# Refining a minibinder against a Lentilactobacillus DUF2325 protein

The target is a DUF2325 domain-containing protein from Lentilactobacillus, and the binder is a 64-residue miniprotein.

Target sequence: MTESHTNHSTNGRKNDGKTKLFKPTMDYDLSGKKVLMAGYGDHKAVAEQVVDAHNVDELCLYDEKTRGKGIQTNLNKAIKHADVVLVMLNSISHNTANQAISIAREQKKLVAATNVNSPLAIEQAISRALNHQPIYVPSHHVVE

Starting binder: GSRKLRANILGKIVDVTAYLTAEVEEGVWLVYIKSKERSFWALIPEKDLNKEINIPEAQIVEEQ

In silico complex, binder last:
Amino acid sequence: MTESHTNHSTNGRKNDGKTKLFKPTMDYDLSGKKVLMAGYGDHKAVAEQVVDAHNVDELCLYDEKTRGKGIQTNLNKAIKHADVVLVMLNSISHNTANQAISIAREQKKLVAATNVNSPLAIEQAISRALNHQPIYVPSHHVVE
Amino acid sequence: GSRKLRANILGKIVDVTAYLTAEVEEGVWLVYIKSKERSFWALIPEKDLNKEINIPEAQIVEEQ
Repeated sequence: MTESHTNHSTNGRKNDGKTKLFKPTMDYDLSGKKVLMAGYGDHKAVAEQVVDAHNVDELCLYDEKTRGKGIQTNLNKAIKHADVVLVMLNSISHNTANQAISIAREQKKLVAATNVNSPLAIEQAISRALNHQPIYVPSHHVVE
Repeated sequence: GSRKLRANILGKIVDVTAYLTAEVEEGVWLVYIKSKERSFWALIPEKDLNKEINIPEAQIVEEQ
């Protein structure tokens, strides 16, 4: 058994990311929650860093890039499964963004959108959703 | 729904198509702005959607 030089996490807590690269800047917890990312699958790793650092139960993906035009039944089901809907505005068509936001509101889900794909922007968008703040803020400039 | 409008973008008045995507607070819309040269998201007060729109530079974030 090699317990390399990393401070090892004892078994009993899942850590599939091995090393968490993102250090939270906000104090919220996603345990017990499922997050849906509506966007491109190519950005999943960035979102995973953030939500894993906040102890999410599950990150789901609605990958418009591989699904083409969003089929409303599939989007409706994905949102129904989630507690929080994160809309990645620069990774989704404006029509699909409209549908995702409308469906999330109809289903009374927490929802936020961001046009910046950095870890901090994603963390801040999820915070807006959790605090029932406006789903989008255009002046948020995320600097790592 | 879409609307054809004129917008002041970085000091230039251009024709745009505005796609109203979501009302984020009363009277304020998340809008996708499409012009010949660029496309971006903006917050636009509903009262401004029938006239020339001034889009703040801070909203024009196109990188990455």

All structures and binding effects here are model predictions, and experiments might show otherwise.

The binder meets the target with a set of β-strands. Its second strand runs along a target helix, where Y19 rests on target H94, T21 on target A97 and N98, and A22 on target I101. The backbones of binder T21 and E23 hydrogen-bond to target N98 and R105, respectively, and binder V24 reaches I135 in a target loop.

From the third strand, L30 contacts target L89 and Y136, while Y32 meets target H94. On the fourth, W41 lies against target L89 and H94, and L43 against target Y136 and P138.

Each mutant is made from the current lead and compared with it, beginning with this design. Changes always refer to the binder.

## R6K

R6, on the binder's first strand, has no lasting contact with the target. With lysine in its place, predicted affinity is essentially unchanged. K6 also stays clear of the target and keeps the positive charge, which probably explains the indifference. The starting design remains the current lead.

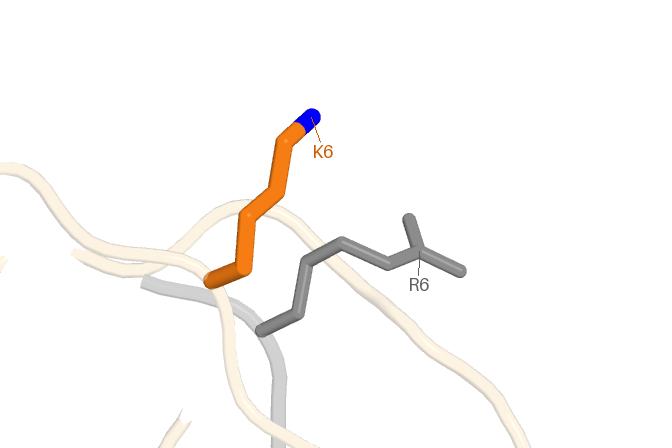
R6K, with no target residue near enough to draw; in the close-ups, old side chains are gray, new ones orange and target residues blue. In every panel, a dashed line is a polar contact in that particular model; some don't hold up in repeat predictions, and the text doesn't count them.

## L30P/W41F

Binder L30 sits against target L89 and Y136. Binder W41 contacts target L89 and H94 and hydrogen-bonds to the L89 backbone. Replacing them with proline and phenylalanine decreases predicted affinity sharply, and the mutant is dropped.

No reliable binding pose emerges. Phenylalanine lacks tryptophan's ring NH, and proline tends to disrupt strands, so either change could be responsible.

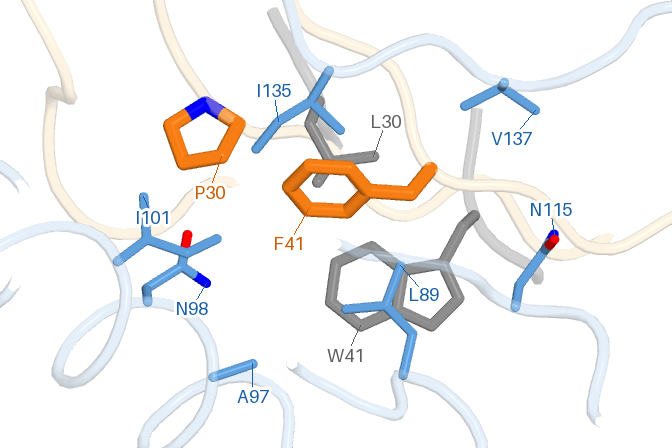
W41F and L30P, with target residues including L89, A97, N98 and I101.

## L20H/Q64I

Binder L20, on the second strand, only grazes target N98, and the terminal Q64 just reaches target N117. Predicted affinity decreases greatly for this pair, which is discarded.

The mutant cannot be placed on the target with confidence. Such faint original contacts do not explain the loss, and neither change can be singled out.

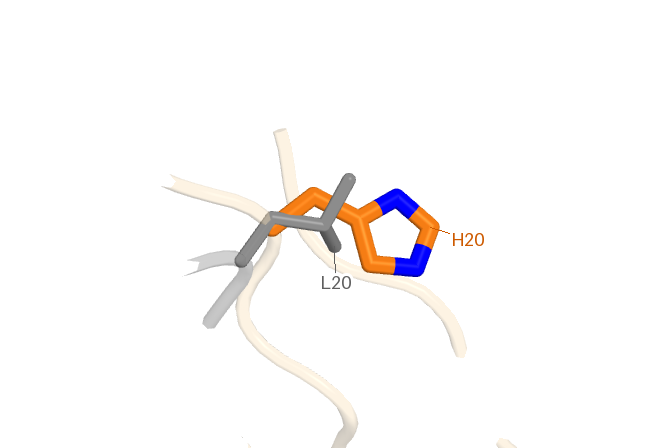
L20H, with no target residue close enough to show.

## T21V/S35T

Binder T21 lies against target A97 and N98, with a backbone hydrogen bond to N98, while S35 is in a loop with no regular target contact. Here predicted affinity increases, and the mutant becomes the current lead with both changes.

V21 keeps the same contacts and backbone bond, T35 stays off the target, and binder A58 gains a contact with target H140. Valine has threonine's branched shape with a methyl replacing the hydroxyl, which may better suit the nonpolar target A97. A contribution from S35T cannot be excluded.

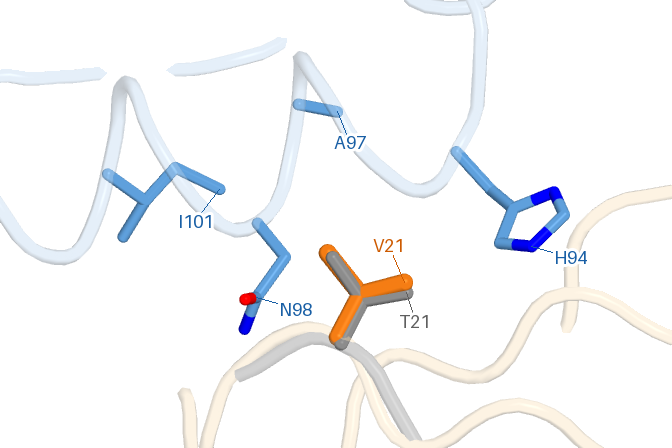
T21V beside target H94, A97, N98 and I101.

## L30E

This change puts a negative charge on the third strand, where binder L30 has been touching target L89 and Y136. A large decrease in predicted affinity follows, so leucine stays.

The model finds no convincing pose. A likely reason is that glutamate must shed water to sit beside target L89, whose hydrocarbon side chain offers nothing to compensate the charge.

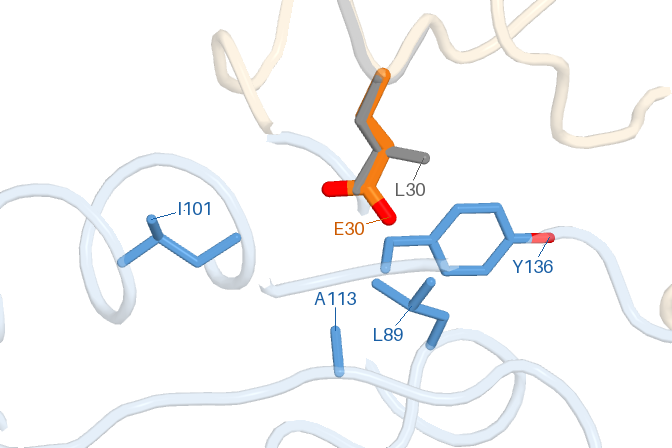
L30E laid onto the earlier design's pose, with target L89, I101, A113 and Y136.

## E26D

Binder E26 occupies a loop and makes no consistent target contact. Shortening it to aspartate leaves predicted affinity about where it was. D26 keeps the charge and likewise stays off the target, so there seems little to gain or lose. The current lead retains E26.

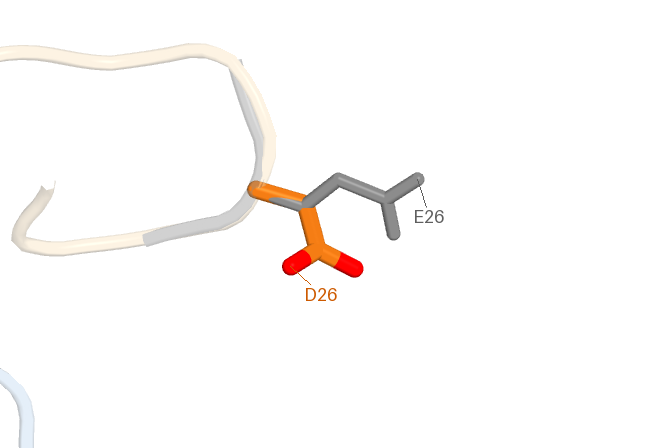
E26D, with no target residue within drawing range.

## V24I/Y32K

Binder V24 rests on target I135, and binder Y32 on target H94. With isoleucine and lysine at these strand positions, predicted affinity decreases steeply and the current lead stands.

No dependable pose is found. Trading an aromatic ring for a flexible, charged chain is the more drastic change and could remove support for target H94, but the extra bulk at position 24 may also matter.

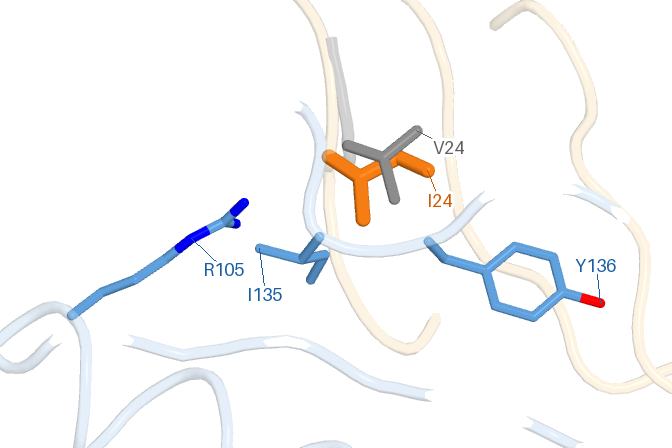
V24I overlaid on the earlier design's pose, near target R105, I135 and Y136.

## P56S/V61L

Both positions are in binder loops. P56 makes no sustained target contact, and V61 only brushes target N115 and S139. The mutant's predicted affinity increases, and both changes pass into the current lead.

S56 remains off the target, but L61 now settles against target N115 and Y136. Binder E62 gains a backbone hydrogen bond to target N115 and a contact with target V116, and binder W41 reaches target A97. Binder L30 loses target Y136, and binder A58 loses target H140.

Leucine's longer reach plausibly anchors the binder's tail, although removing a proline may also help the tail adjust.

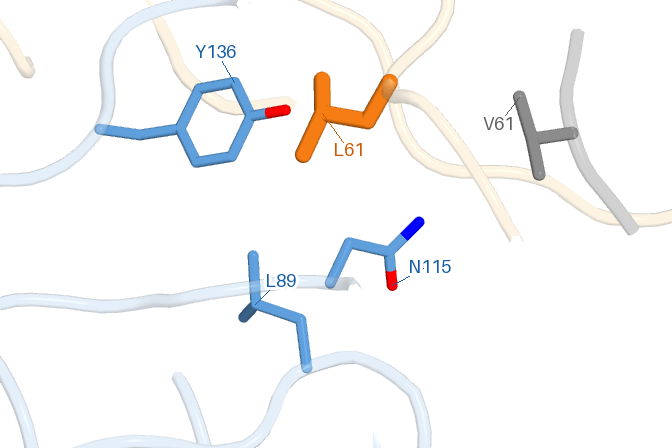
V61L with the old binder laid onto the new pose, among target L89, N115 and Y136.

## I53L

I53, on the binder's fifth strand, has no persistent contact with the target. Exchanging it for its isomer leucine increases predicted affinity, so L53 joins the current lead.

L53 does not engage the target either, and binder E62 loses a hydrogen bond it had been making to target S139. The contacts do not account for the gain, which might come from packing within the binder.

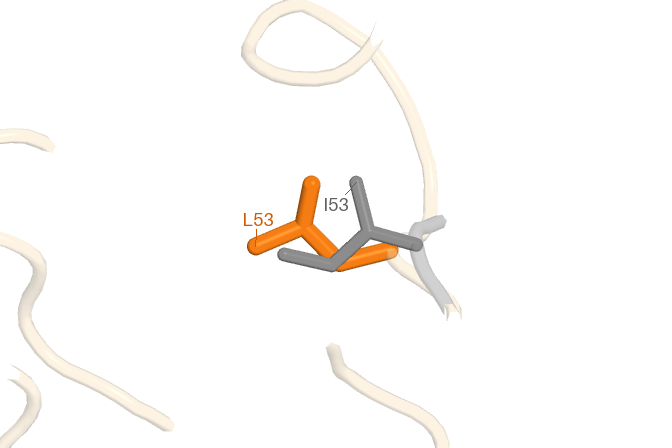
I53L, with no target residue near enough to appear.

## L20V/V24L

In the current lead, binder L20 skims target N98, and binder V24 is only in light contact with target R105, P134, I135 and Y136. Swapping the two residue types brings a large decrease in predicted affinity, and the swap is not kept.

V20 still skims target N98, while L24 rests more firmly on target I135. A closer contact therefore need not mean a better design. Both mutants that enlarge position 24 fare poorly, but each carries a second change, so the cause is unresolved.

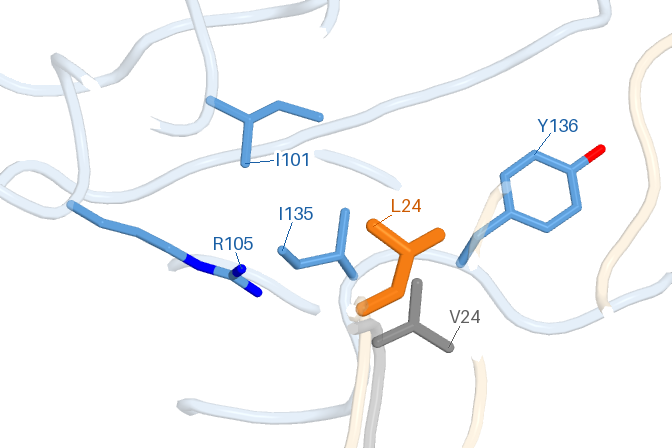
V24L with target I101, R105, I135 and Y136.

## D48E/I60L

Neither of these binder loop residues is in regular contact with the target. Predicted affinity decreases when both are replaced, and the current lead is retained.

The new residues also stay off the target, yet their surroundings adjust. Binder L30 regains target Y136 and binder E62 meets target P138, but binder L61 loses target N115 and Y136, and binder W41 loses target A97. Position 60 adjoins L61, so dislodging that leucine is a plausible explanation, though D48E is not tested separately.

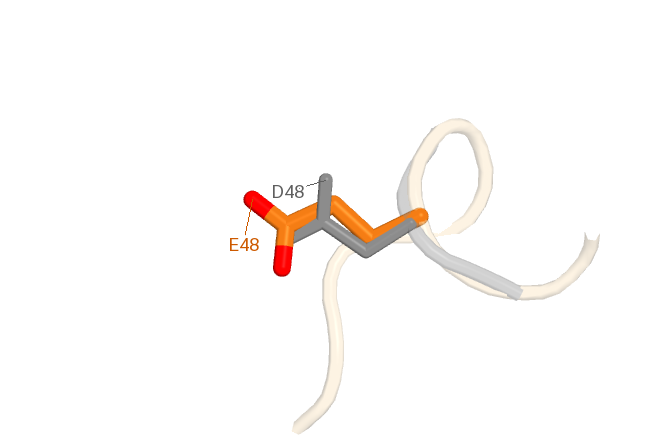
D48E, with no target residue close enough to draw.

## K51G

Binder K51 is a loop residue with no stable target contact. Removing its side chain makes little difference to predicted affinity. G51 has no lasting contact either, suggesting that the interface does not depend on this charge. The current lead keeps K51.

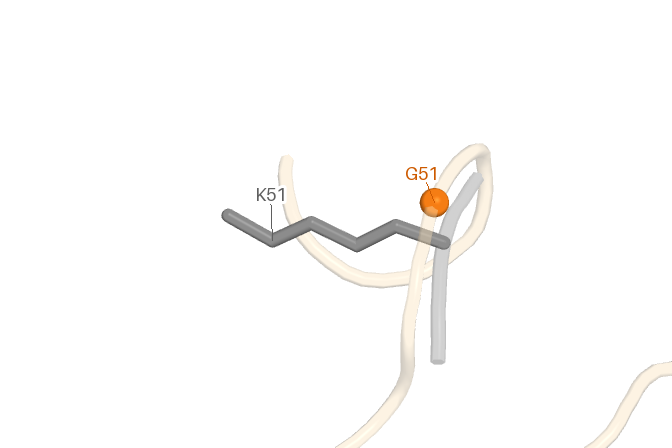
K51G, with no target residue in range.

## L30P

Proline is now tried alone at binder position 30, where leucine contacts target L89. Predicted affinity decreases drastically, and the change is rejected.

Again there is no trustworthy pose. L30P is thus damaging by itself, which leaves the effect of the earlier W41F unknown. Together with L30E, this suggests that the position needs a nonpolar side chain that also suits a strand.

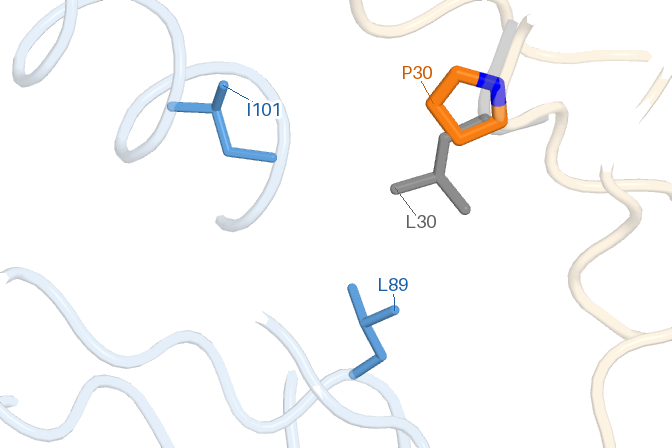
L30P placed on the earlier design's pose, beside target L89 and I101.

## Y19T

Binder Y19, on the second strand, lies against target H94. Substituting the much smaller threonine decreases predicted affinity greatly, so tyrosine is kept.

T19 scarcely reaches target H94, and the pose shifts. Binder V21 now meets target H94, binder V24 meets target I101, and binder E23 forms a salt bridge with target R105. However, binder W41 loses both its hydrogen bond to the target L89 backbone and its contact with target A97, and binder E25 leaves target P134. The tyrosine ring probably helps set the binder's position on the helix.

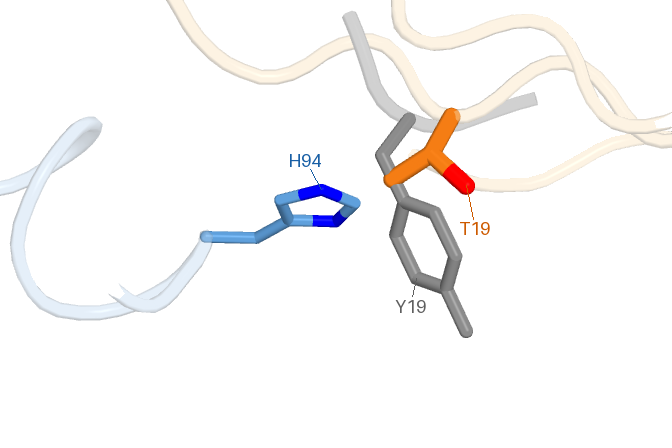
Y19T next to target H94.

## Y32G/E62D

Binder Y32 contacts target H94, while binder E62 touches target V116 and forms a backbone hydrogen bond with target N115. Shrinking both residues produces a steep decrease in predicted affinity, and neither change is adopted.

G32 hardly touches target H94, and D62 keeps the backbone bond but loses target V116. Binder V21 slips from target A97 to I101 and loses its bond to target N98, while binder A22 leaves target I101. New interactions appear, between binder Y19 and target N95 and between the binder F40 backbone and target H94, but apparently do not compensate. Losing the Y32 ring may unseat the neighboring strand, although E62D could contribute.

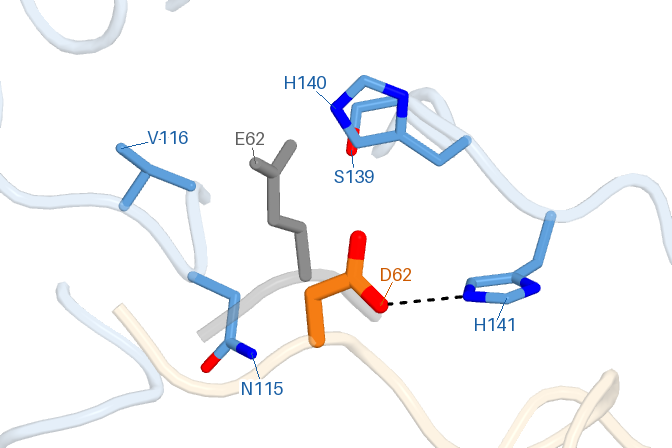
E62D with target N115, V116, S139, H140 and H141.

## Y19L

This time leucine replaces binder Y19 against target H94. The decrease in predicted affinity is large, and the current lead stays.

L19 does contact target H94, but binder V21 loses target A97 and its backbone bond to target N98, and binder E25 loses target P134. Taken with Y19T, this implies that merely touching the histidine is insufficient. Tyrosine's length, flat ring or hydroxyl seems necessary to keep the strand aligned.

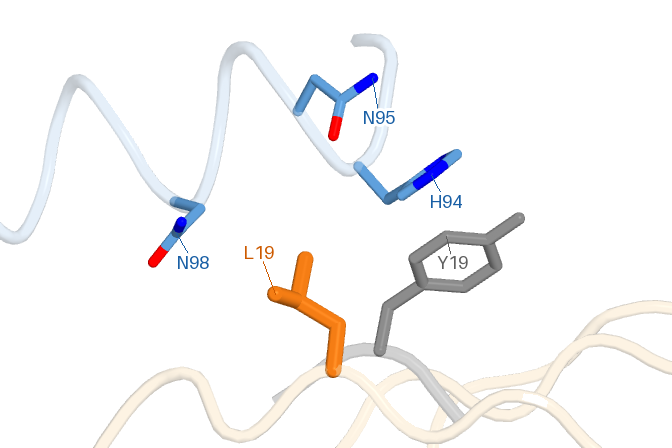
Y19L near target H94, N95 and N98.

## E25M/Y32E

Binder E25, on the second strand, rests against target P134, and binder Y32 against target H94. With methionine and glutamate there, predicted affinity decreases severely, and the mutant is set aside.

Its pose is too uncertain to interpret. The loss fits the other mutants lacking the Y32 ring, but the role of E25M cannot be separated out.

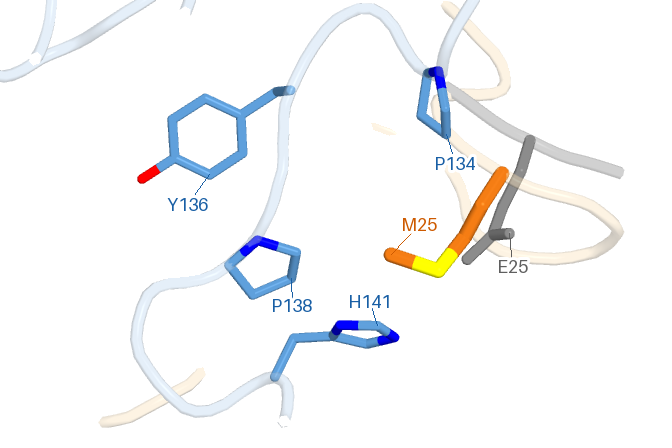
E25M with target P134, Y136, P138 and H141.

## V21P

Binder V21 contacts target A97 and N98, and its backbone hydrogen-bonds to N98. Proline here decreases predicted affinity by a wide margin, so valine remains.

The model settles on no clear pose. Threonine and valine both favor strands and both support the backbone bond. Proline has no backbone NH and restricts the chain's geometry, so it probably distorts the strand where it meets the helix.

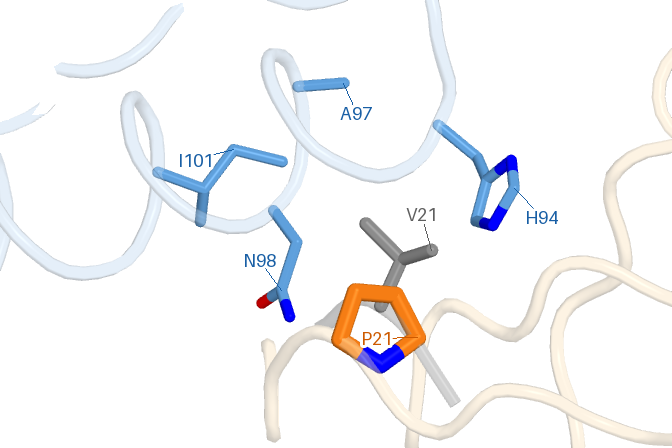
V21P facing target H94, A97, N98 and I101.

## Y32V

Valine replaces binder Y32, the third-strand contact with target H94, with no accompanying change. Predicted affinity decreases sharply, and the current lead is unchanged.

No credible pose remains. This mutant isolates position 32 and shows that a nonpolar, strand-friendly residue is not enough. As with the lysine, glycine and glutamate mutants, the likely problem is the missing aromatic ring, which may both support target H94 and brace the binder's sheet.

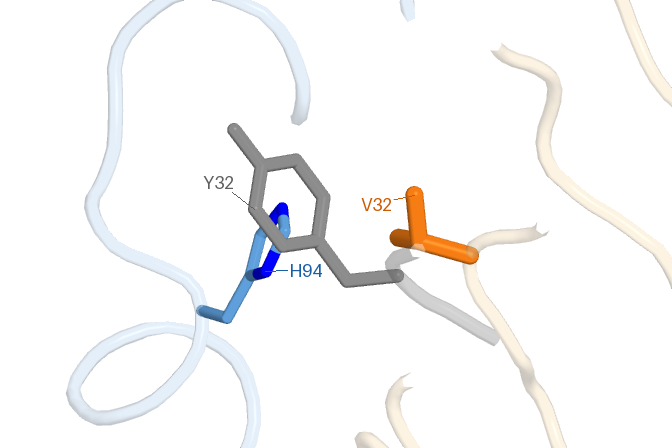
Y32V beside target H94.

## The final design

The best design overall carries T21V/S35T/I53L/P56S/V61L. Its predicted affinity is far higher than that of the starting design, and its interface is modelled with confidence.

Final binder: GSRKLRANILGKIVDVTAYLVAEVEEGVWLVYIKTKERSFWALIPEKDLNKELNISEAQILEEQ

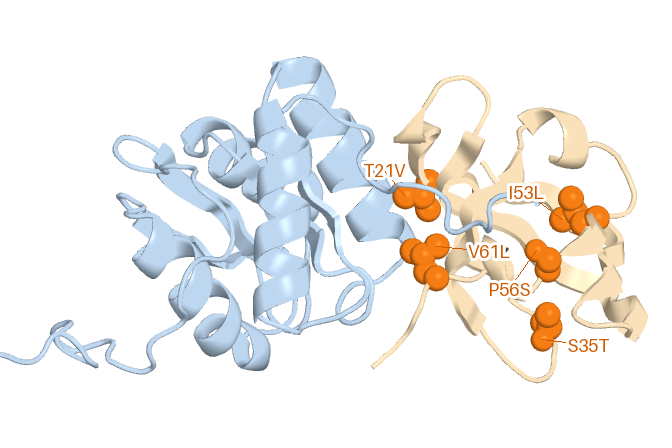
The whole final complex, with the target in pale blue, the binder in pale orange and side chains that differ from the start as orange spheres.

## What this target wants from a binder

The predictions favor aromatic side chains around target H94, supplied by binder Y19, Y32 and W41. Smaller aliphatic residues do not stand in for either tyrosine. W41 also hydrogen-bonds to the target L89 backbone and touches target L89 and A97, though it is never changed alone. Beside it, binder position 30 favors leucine against target L89 over glutamate or proline.

Along the target helix, the favored arrangement is an undistorted strand, with a small branched residue such as valine at binder position 21, A22 against target I101, and backbone hydrogen bonds to target N98 and R105.

The target's loops provide further footholds. Binder E25 meets target P134, and binder L43 meets target Y136 and P138. In the binder's tail, L61 lies against target N115 and Y136, while E62 bonds to target N115 through its backbone and joins Q64 against target V116. The tail's closer fit arrives with P56S/V61L and suggests a preference for a longer nonpolar residue at position 61.

The predictions argue against proline in the contacting strands, a negative charge beside target L89, and loss of either tyrosine ring. Binder positions 6, 26 and 51 tolerate the changes tried, but residues off the interface are not automatically neutral, since leucine is favored at position 53 without any lasting target contact.